Reading substitutions in a nanobody against arsenate reductase

The target is arsenate reductase from Eubacteriales: MELEYRNIVKKPLTVEELIDLAKLGEVSILSLLNKRSKTYKELGKELQESDEMAVADFLATNPKAIIRPLVVENNKLTIGFKPEPK

The starting nanobody, numbered sequentially along its chain, is: DVQLQESGGGSVQAGGSLTLSCTASGLIVRDIDLGWYRQAPGKERELIATIDPDGDTNYKDSVQGRFIITRDNTGDNTKSTVTLQMNRLKPEDTAVYYCNTLKFLRPPETWGQGTRVTVSS

The predicted pose of the binder on its target:
Amino acid sequence: MELEYRNIVKKPLTVEELIDLAKLGEVSILSLLNKRSKTYKELGKELQESDEMAVADFLATNPKAIIRPLVVENNKLTIGFKPEPK
Amino acid sequence: DVQLQESGGGSVQAGGSLTLSCTASGLIVRDIDLGWYRQAPGKERELIATIDPDGDTNYKDSVQGRFIITRDNTGDNTKSTVTLQMNRLKPEDTAVYYCNTLKFLRPPETWGQGTRVTVSS
Repeated sequence: MELEYRNIVKKPLTVEELIDLAKLGEVSILSLLNKRSKTYKELGKELQESDEMAVADFLATNPKAIIRPLVVENNKLTIGFKPEPK
Repeated sequence: DVQLQESGGGSVQAGGSLTLSCTASGLIVRDIDLGWYRQAPGKERELIATIDPDGDTNYKDSVQGRFIITRDNTGDNTKSTVTLQMNRLKPEDTAVYYCNTLKFLRPPETWGQGTRVTVSS
């Protein structure tokens, strides 16, 4: 993926890029949504979260609601803070 | 390339406080997220707090409510000072603390020397 230099707040991901990222991570697009973000708290209460395209569109238009950081190591996507092992 | 210099570490008793500081410099550093990591003896380095260019913060649950990350973007757009105020310190917080940039889809490639924090009971 050639997006490693991208500031996703200044250059938001497209819906297609969000779908590709979720596929890479083998997760739902909903897993990329930061429900603790100010943006989600202000704008996301009416979001139909069961509708993956609605979530993708929300994240594309509201990039501060995306969980950060997003890191790929060994073809595995880590979203946000790594969980404690065990 | 971004240059990182951590400072402010030391030894404190449990319940005490410390303030860590980091100077991050580079052509894009003002426009990227910054974070604090720590590495306890025998453990992997872990991200514990983040702050974006607008000052929005996130914390790992183990430090939420005790640590406060702040950022000073005044002055030169190639520099940022990021600070970690650590309160109610526990022996479990003993680690070397590092700052770094948070890149899209890539782990940090370089690290500063870090600053050592020792919390004694």

All structures and binding outcomes here come from computation, not from experiment.

The first step changes the nanobody's Asp33 to Glu, in CDR1, and the variant is predicted to bind worse. Asp33 forms a salt bridge with the target's Arg68, whereas Glu only grazes that residue. The charge is the same, so the extra methylene probably puts the carboxylate out of position. The starting design remains the template, the best design so far and the one that receives the next substitution.

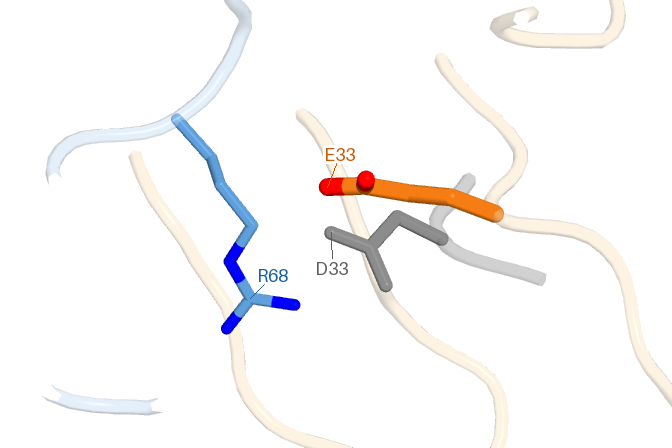
Asp33 to Glu beside Arg68, with the old side chain in gray, the new one in orange and target residues in blue. Throughout, dashed lines are the polar contacts of just the one model drawn; the description keeps to bonds found in a majority of the models.

Changing Phe104 to Trp, in CDR3, gives a design predicted to bind better. Phe lies against the target's Leu3, Arg6, Ile8, Leu13 and Leu70. Trp keeps all but Leu3, reaches Met1 and Tyr5, and makes a backbone-to-backbone hydrogen bond with Glu4. The larger ring plausibly covers this mostly nonpolar patch more fully.

Other nanobody residues adjust too. Thr101 now rests against and hydrogen bonds to the target's Tyr5, and Asn58 hydrogen bonds to Asn34, while Leu102 loses its packing with Pro69 and Arg106 its packing with Glu4. The Trp104 design becomes the template.

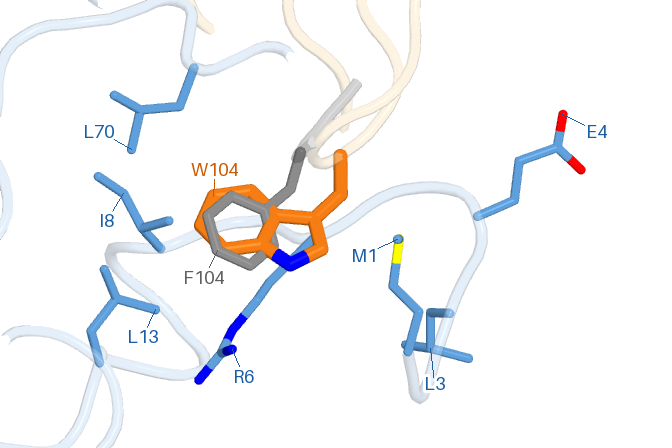
Phe104 to Trp among the target's Met1, Leu3, Glu4, Arg6, Ile8, Leu13 and Leu70.

With Leu102 to Val, also in CDR3, the nanobody is predicted to bind far worse, and no reliable model of the complex emerges. Leu102 only brushes the target's Tyr5, so its contacts do not explain the loss. Val, which branches closer to the backbone, may alter the shape of the loop. Leu stays.

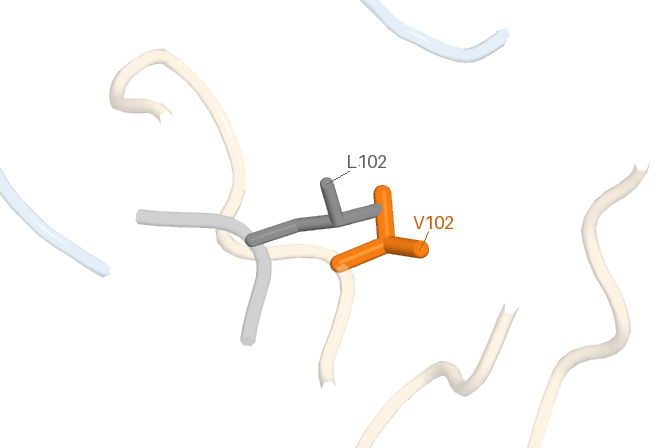
Leu102 to Val, with no target residue near enough to be drawn.

Next comes Asp56 to Trp in CDR2, which is predicted to bind far worse. Asp56 pairs with the positive charge of Lys64, on a target helix. Trp cannot form that salt bridge and is much bulkier, and either difference could be why the variant has no dependable placement on the target. The template keeps Asp56.

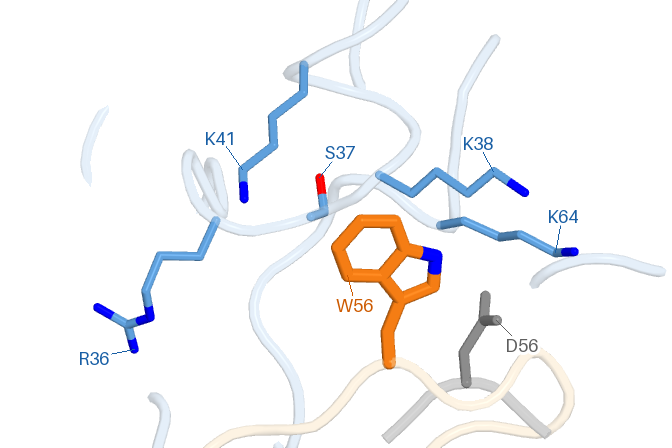
Asp56 to Trp near the target's Arg36, Ser37, Lys38, Lys41 and Lys64.

Leu105 to Phe, in CDR3, yields a variant predicted to bind far worse, with an uncertain binding geometry. Leu105 nestles against the target's Met1, Leu21, Leu70 and Val72, and its backbone hydrogen bonds to the backbone of Leu70 and Val72, in a target strand. Such pairing leaves a side chain little freedom to move, so a rigid ring may not fit where Leu does. The substitution is dropped.

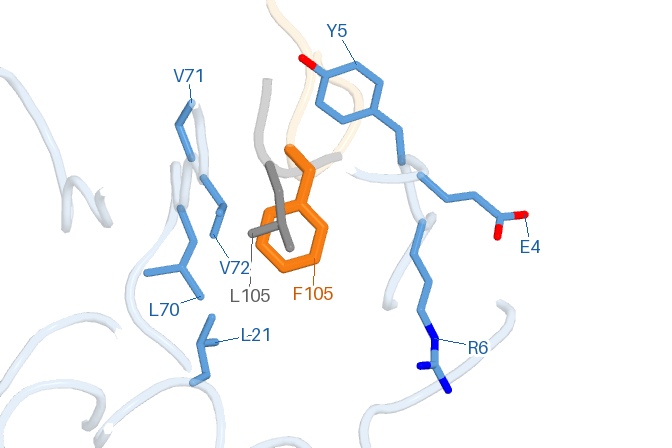
Leu105 to Phe, shown with target residues including Leu21, Leu70, Val71 and Val72.

The following step takes Asp54 to Tyr in CDR2, and this design is predicted to bind better. Asp54 touches the target's Lys64 and forms a salt bridge with it. Tyr gives up the charge but still lies against Lys64, extends to Asn7 and Val9, and hydrogen bonds to Asn7. Elsewhere in the nanobody, Asp31 gains a hydrogen bond to the target's Asn7 and packing with Lys10, while Asp52 loses its salt bridge to Lys64.

Asp56 still pairs with that lysine, so the charge at position 54 may have been expendable, and a ring with a polar tip appears to make better use of the spot. Tyr54 joins Trp104 in the template.

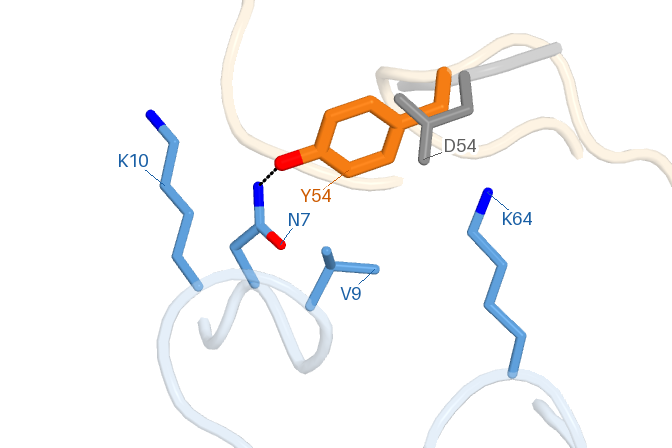
Asp54 to Tyr beside the target's Asn7, Val9, Lys10 and Lys64.

When the nanobody's Leu105 goes to Ile, the result is predicted to bind far worse and cannot be placed with confidence. In this template Leu105 contacts the target's Leu21, Leu70 and Val72 and retains its backbone pairing. Ile matches Leu in size and hydrophobicity but branches earlier, which suggests that the site is sensitive to shape as well as bulk. Leu105 is retained.

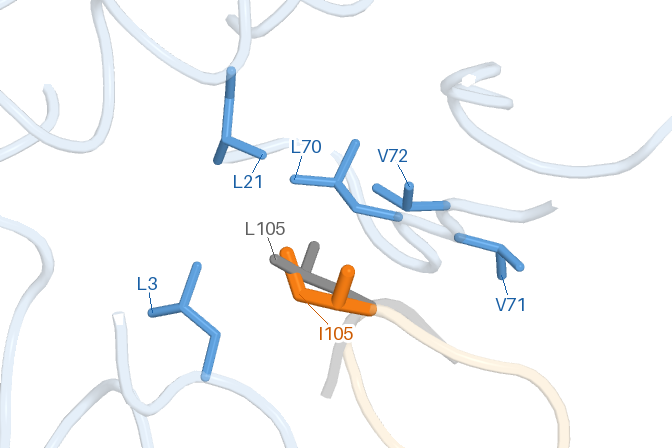
Leu105 to Ile with the target's Leu3, Leu21, Leu70, Val71 and Val72.

After Lys103 to Ile in CDR3, the design is predicted to bind far worse. Lys103 lies along the target's Glu4 and Tyr5 and forms a salt bridge with Glu4, using both its hydrocarbon stem and its charged tip. Ile offers neither the reach nor the charge, a likely reason that no convincing complex is found. The template is unchanged.

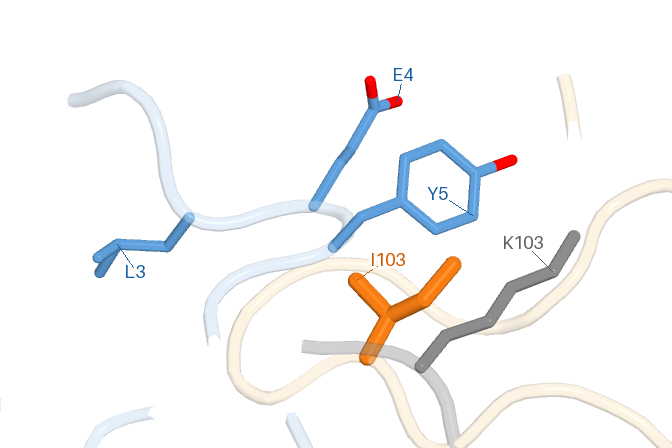
Lys103 to Ile near the target's Leu3, Glu4 and Tyr5.

Leu102 to Val returns, now in the nanobody carrying Tyr54, and is again predicted to bind far worse, without a trustworthy bound model. Leu102 still has only a glancing contact with the target's Tyr5. The repeat fits a role in supporting CDR3, though the contacts cannot confirm one. Leu102 stays.

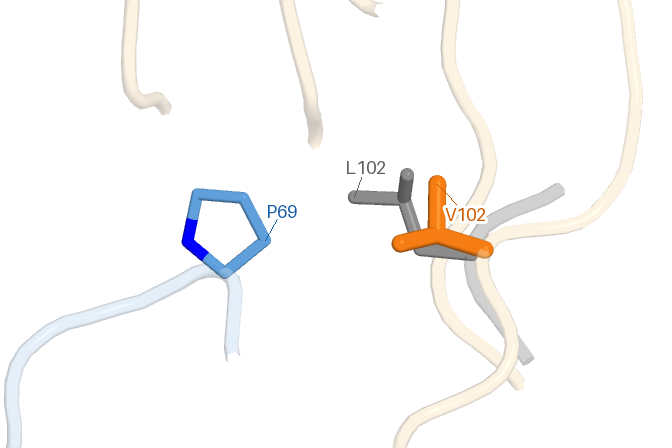
Leu102 to Val, shown with the target's Pro69.

Substituting the nanobody's Trp104 to Asp makes a design that is predicted to bind far worse. Asp finds new polar partners on the target: a salt bridge with Arg68, a backbone-to-backbone hydrogen bond with Arg6 and a hydrogen bond to the backbone of Ile8. It still touches Ile8, but the packing with Tyr5, Arg6, Leu13 and Leu70 is gone, as is the backbone bond to Glu4.

The nanobody's Glu44 gains a salt bridge with the target's Lys82, while Ile28 leaves Tyr5 and Asp31 loses its hydrogen bond to Asn7 and its packing with Lys10. The new polar contacts apparently cannot replace the buried ring, and Trp104 is kept.

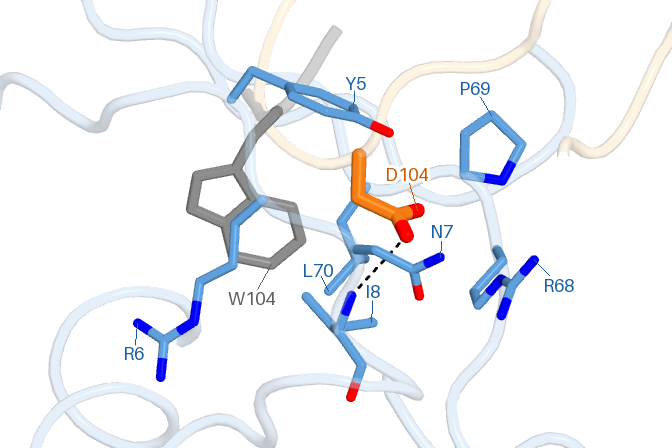
Trp104 to Asp among target residues including Tyr5, Arg6, Ile8, Arg68 and Leu70.

In CDR1, Ile28 to Gly is predicted to bind far worse. Ile28 leans on the target's Tyr5, whereas Gly, lacking a side chain, makes no lasting contact. The nanobody's Asp31 also loses its hydrogen bond to Asn7 and its packing with Lys10, so the added flexibility may unsettle the rest of the loop. Ile28 remains.

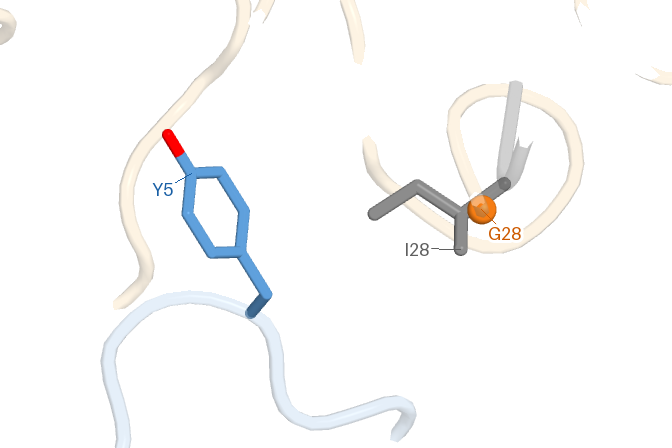
Ile28 to Gly next to the target's Tyr5.

The step from Asn58 to Leu, in CDR2, gives a nanobody predicted to bind far worse, whose position on the target is unresolved. Asn58 sits against the target's Phe81, which might seem a good partner for Leu, so that contact does not account for the result. The amide's smaller size or polarity may matter. Asn is retained.

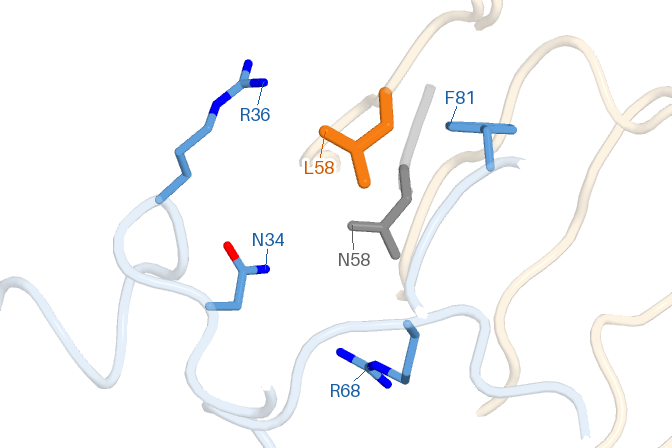
Asn58 to Leu near the target's Asn34, Arg36, Arg68 and Phe81.

With Ile32 to Leu in CDR1, the design is predicted to bind far worse. Both side chains touch the target's Tyr5, and the differences appear in their neighbors. The nanobody's Ile28 and Thr101 stop packing against Tyr5, and Asp31 loses its hydrogen bond to Asn7. The shape of Ile32 seems to help hold this cluster together, and it stays in the template.

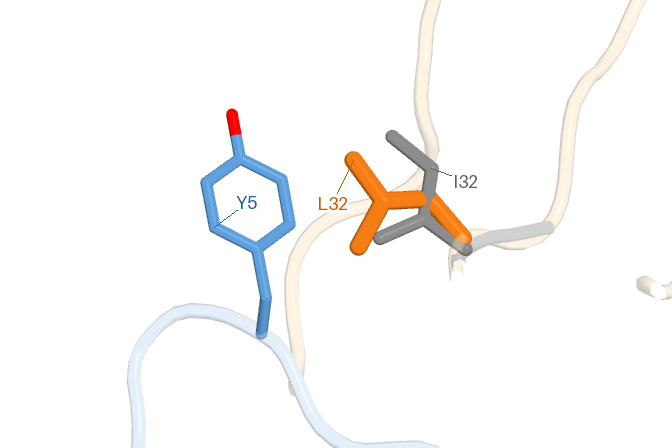
Ile32 to Leu beside the target's Tyr5.

Changing Pro53 to Thr in CDR2 produces a variant predicted to bind far worse, with no well-defined complex. Pro53 makes only marginal contact with the target's Asn7, too little to explain this. Proline restricts the backbone and may help position Asp52 and Tyr54 on either side. The substitution is not kept.

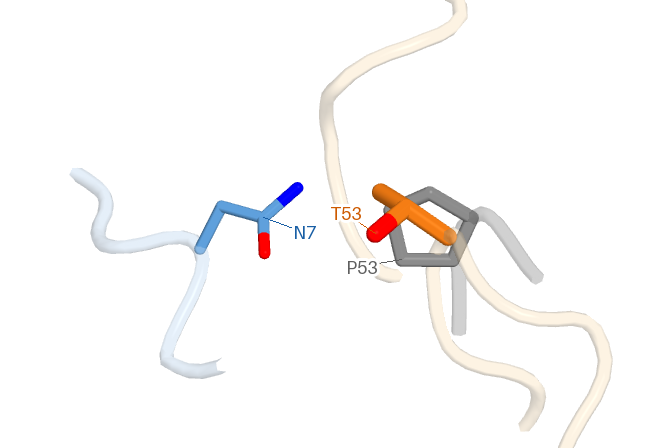
Pro53 to Thr near the target's Asn7, with the variant laid onto the earlier design's pose.

The nanobody with Leu105 to Tyr is predicted to bind far worse and lacks a credible bound arrangement. Where Leu meets the target's Leu21, Leu70 and Val72, Tyr would have to fit a ring and a polar hydroxyl among hydrocarbon side chains. This agrees with a site that favors Leu's particular shape, and Leu stays.

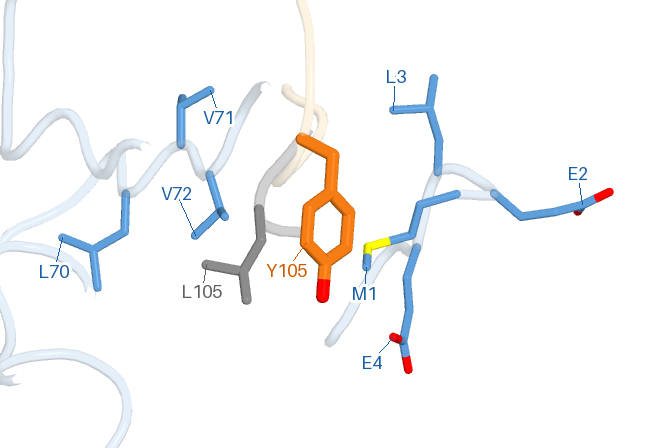
Leu105 to Tyr with target residues including Leu3, Leu70, Val71 and Val72.

Leu105 to Phe, repeated in the nanobody carrying Tyr54, is once more predicted to bind far worse. Leu's fit against the target's Leu21, Leu70 and Val72 gives way to an unreliable model. Since Phe has no hydroxyl, polarity alone is unlikely to explain the Tyr result. The template holds.

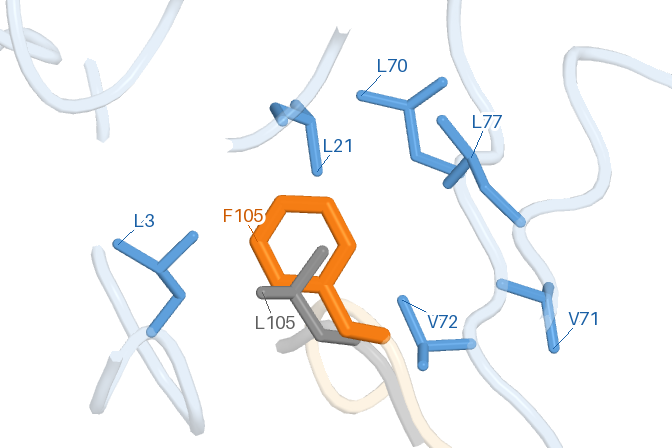
Leu105 to Phe with the target's Leu3, Leu21, Leu70, Val71, Val72 and Leu77.

Arg106 to Glu reverses a charge in CDR3, and the variant is predicted to bind far worse, with no firm placement. Arg106 forms a salt bridge with the target's Glu2. Glu would put negative charge beside that acid, probably turning attraction into repulsion. Arg106 is kept.

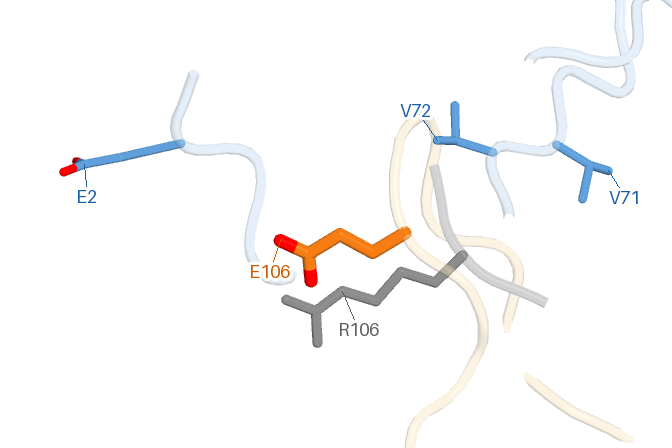
Arg106 to Glu near the target's Glu2, Val71 and Val72.

The best design overall carries Phe104 to Trp and Asp54 to Tyr. It is predicted to bind far better than the starting nanobody, with moderate confidence in the modelled interface. Its sequence is: DVQLQESGGGSVQAGGSLTLSCTASGLIVRDIDLGWYRQAPGKERELIATIDPYGDTNYKDSVQGRFIITRDNTGDNTKSTVTLQMNRLKPEDTAVYYCNTLKWLRPPETWGQGTRVTVSS

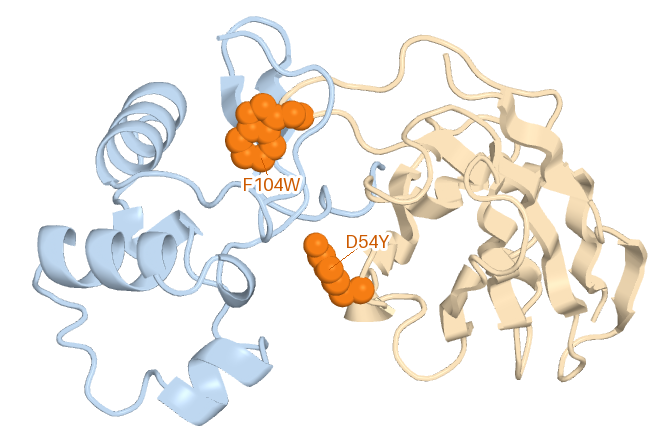
The whole final complex, with the target in pale blue, the nanobody in pale orange and the side chains that differ from the start as orange spheres.

Against this target, the predictions favor a CDR3 with a large aromatic at position 104, where Trp covers the target's Tyr5, Arg6, Ile8, Leu13 and Leu70, and with Leu at 105, where the backbone pairs with the strand at Leu70 and Val72. On either side they favor positive charge, with Lys103 and Arg106 facing the target's Glu4 and Glu2.

In CDR1, they favor Ile28 and Ile32 against the target's Tyr5 and the short acid Asp33 against Arg68. In CDR2, they favor Tyr54 reaching from the target's Asn7 and Val9 to Lys64, Asp56 pairing with Lys64, and Asn58 beside Phe81. The nanobody's Leu47, Thr50 and Lys60 also contact Phe81, but are untested.

The predictions argue against Asp at 104, rings or Ile at 105, removing or reversing the charges at 56, 103 and 106, and trimming Ile28 to Gly. They also discourage seemingly mild swaps at 32, 33, 58 and 102, and replacing Pro53. Even residues that hardly meet the target may be holding the loops in the shape it requires.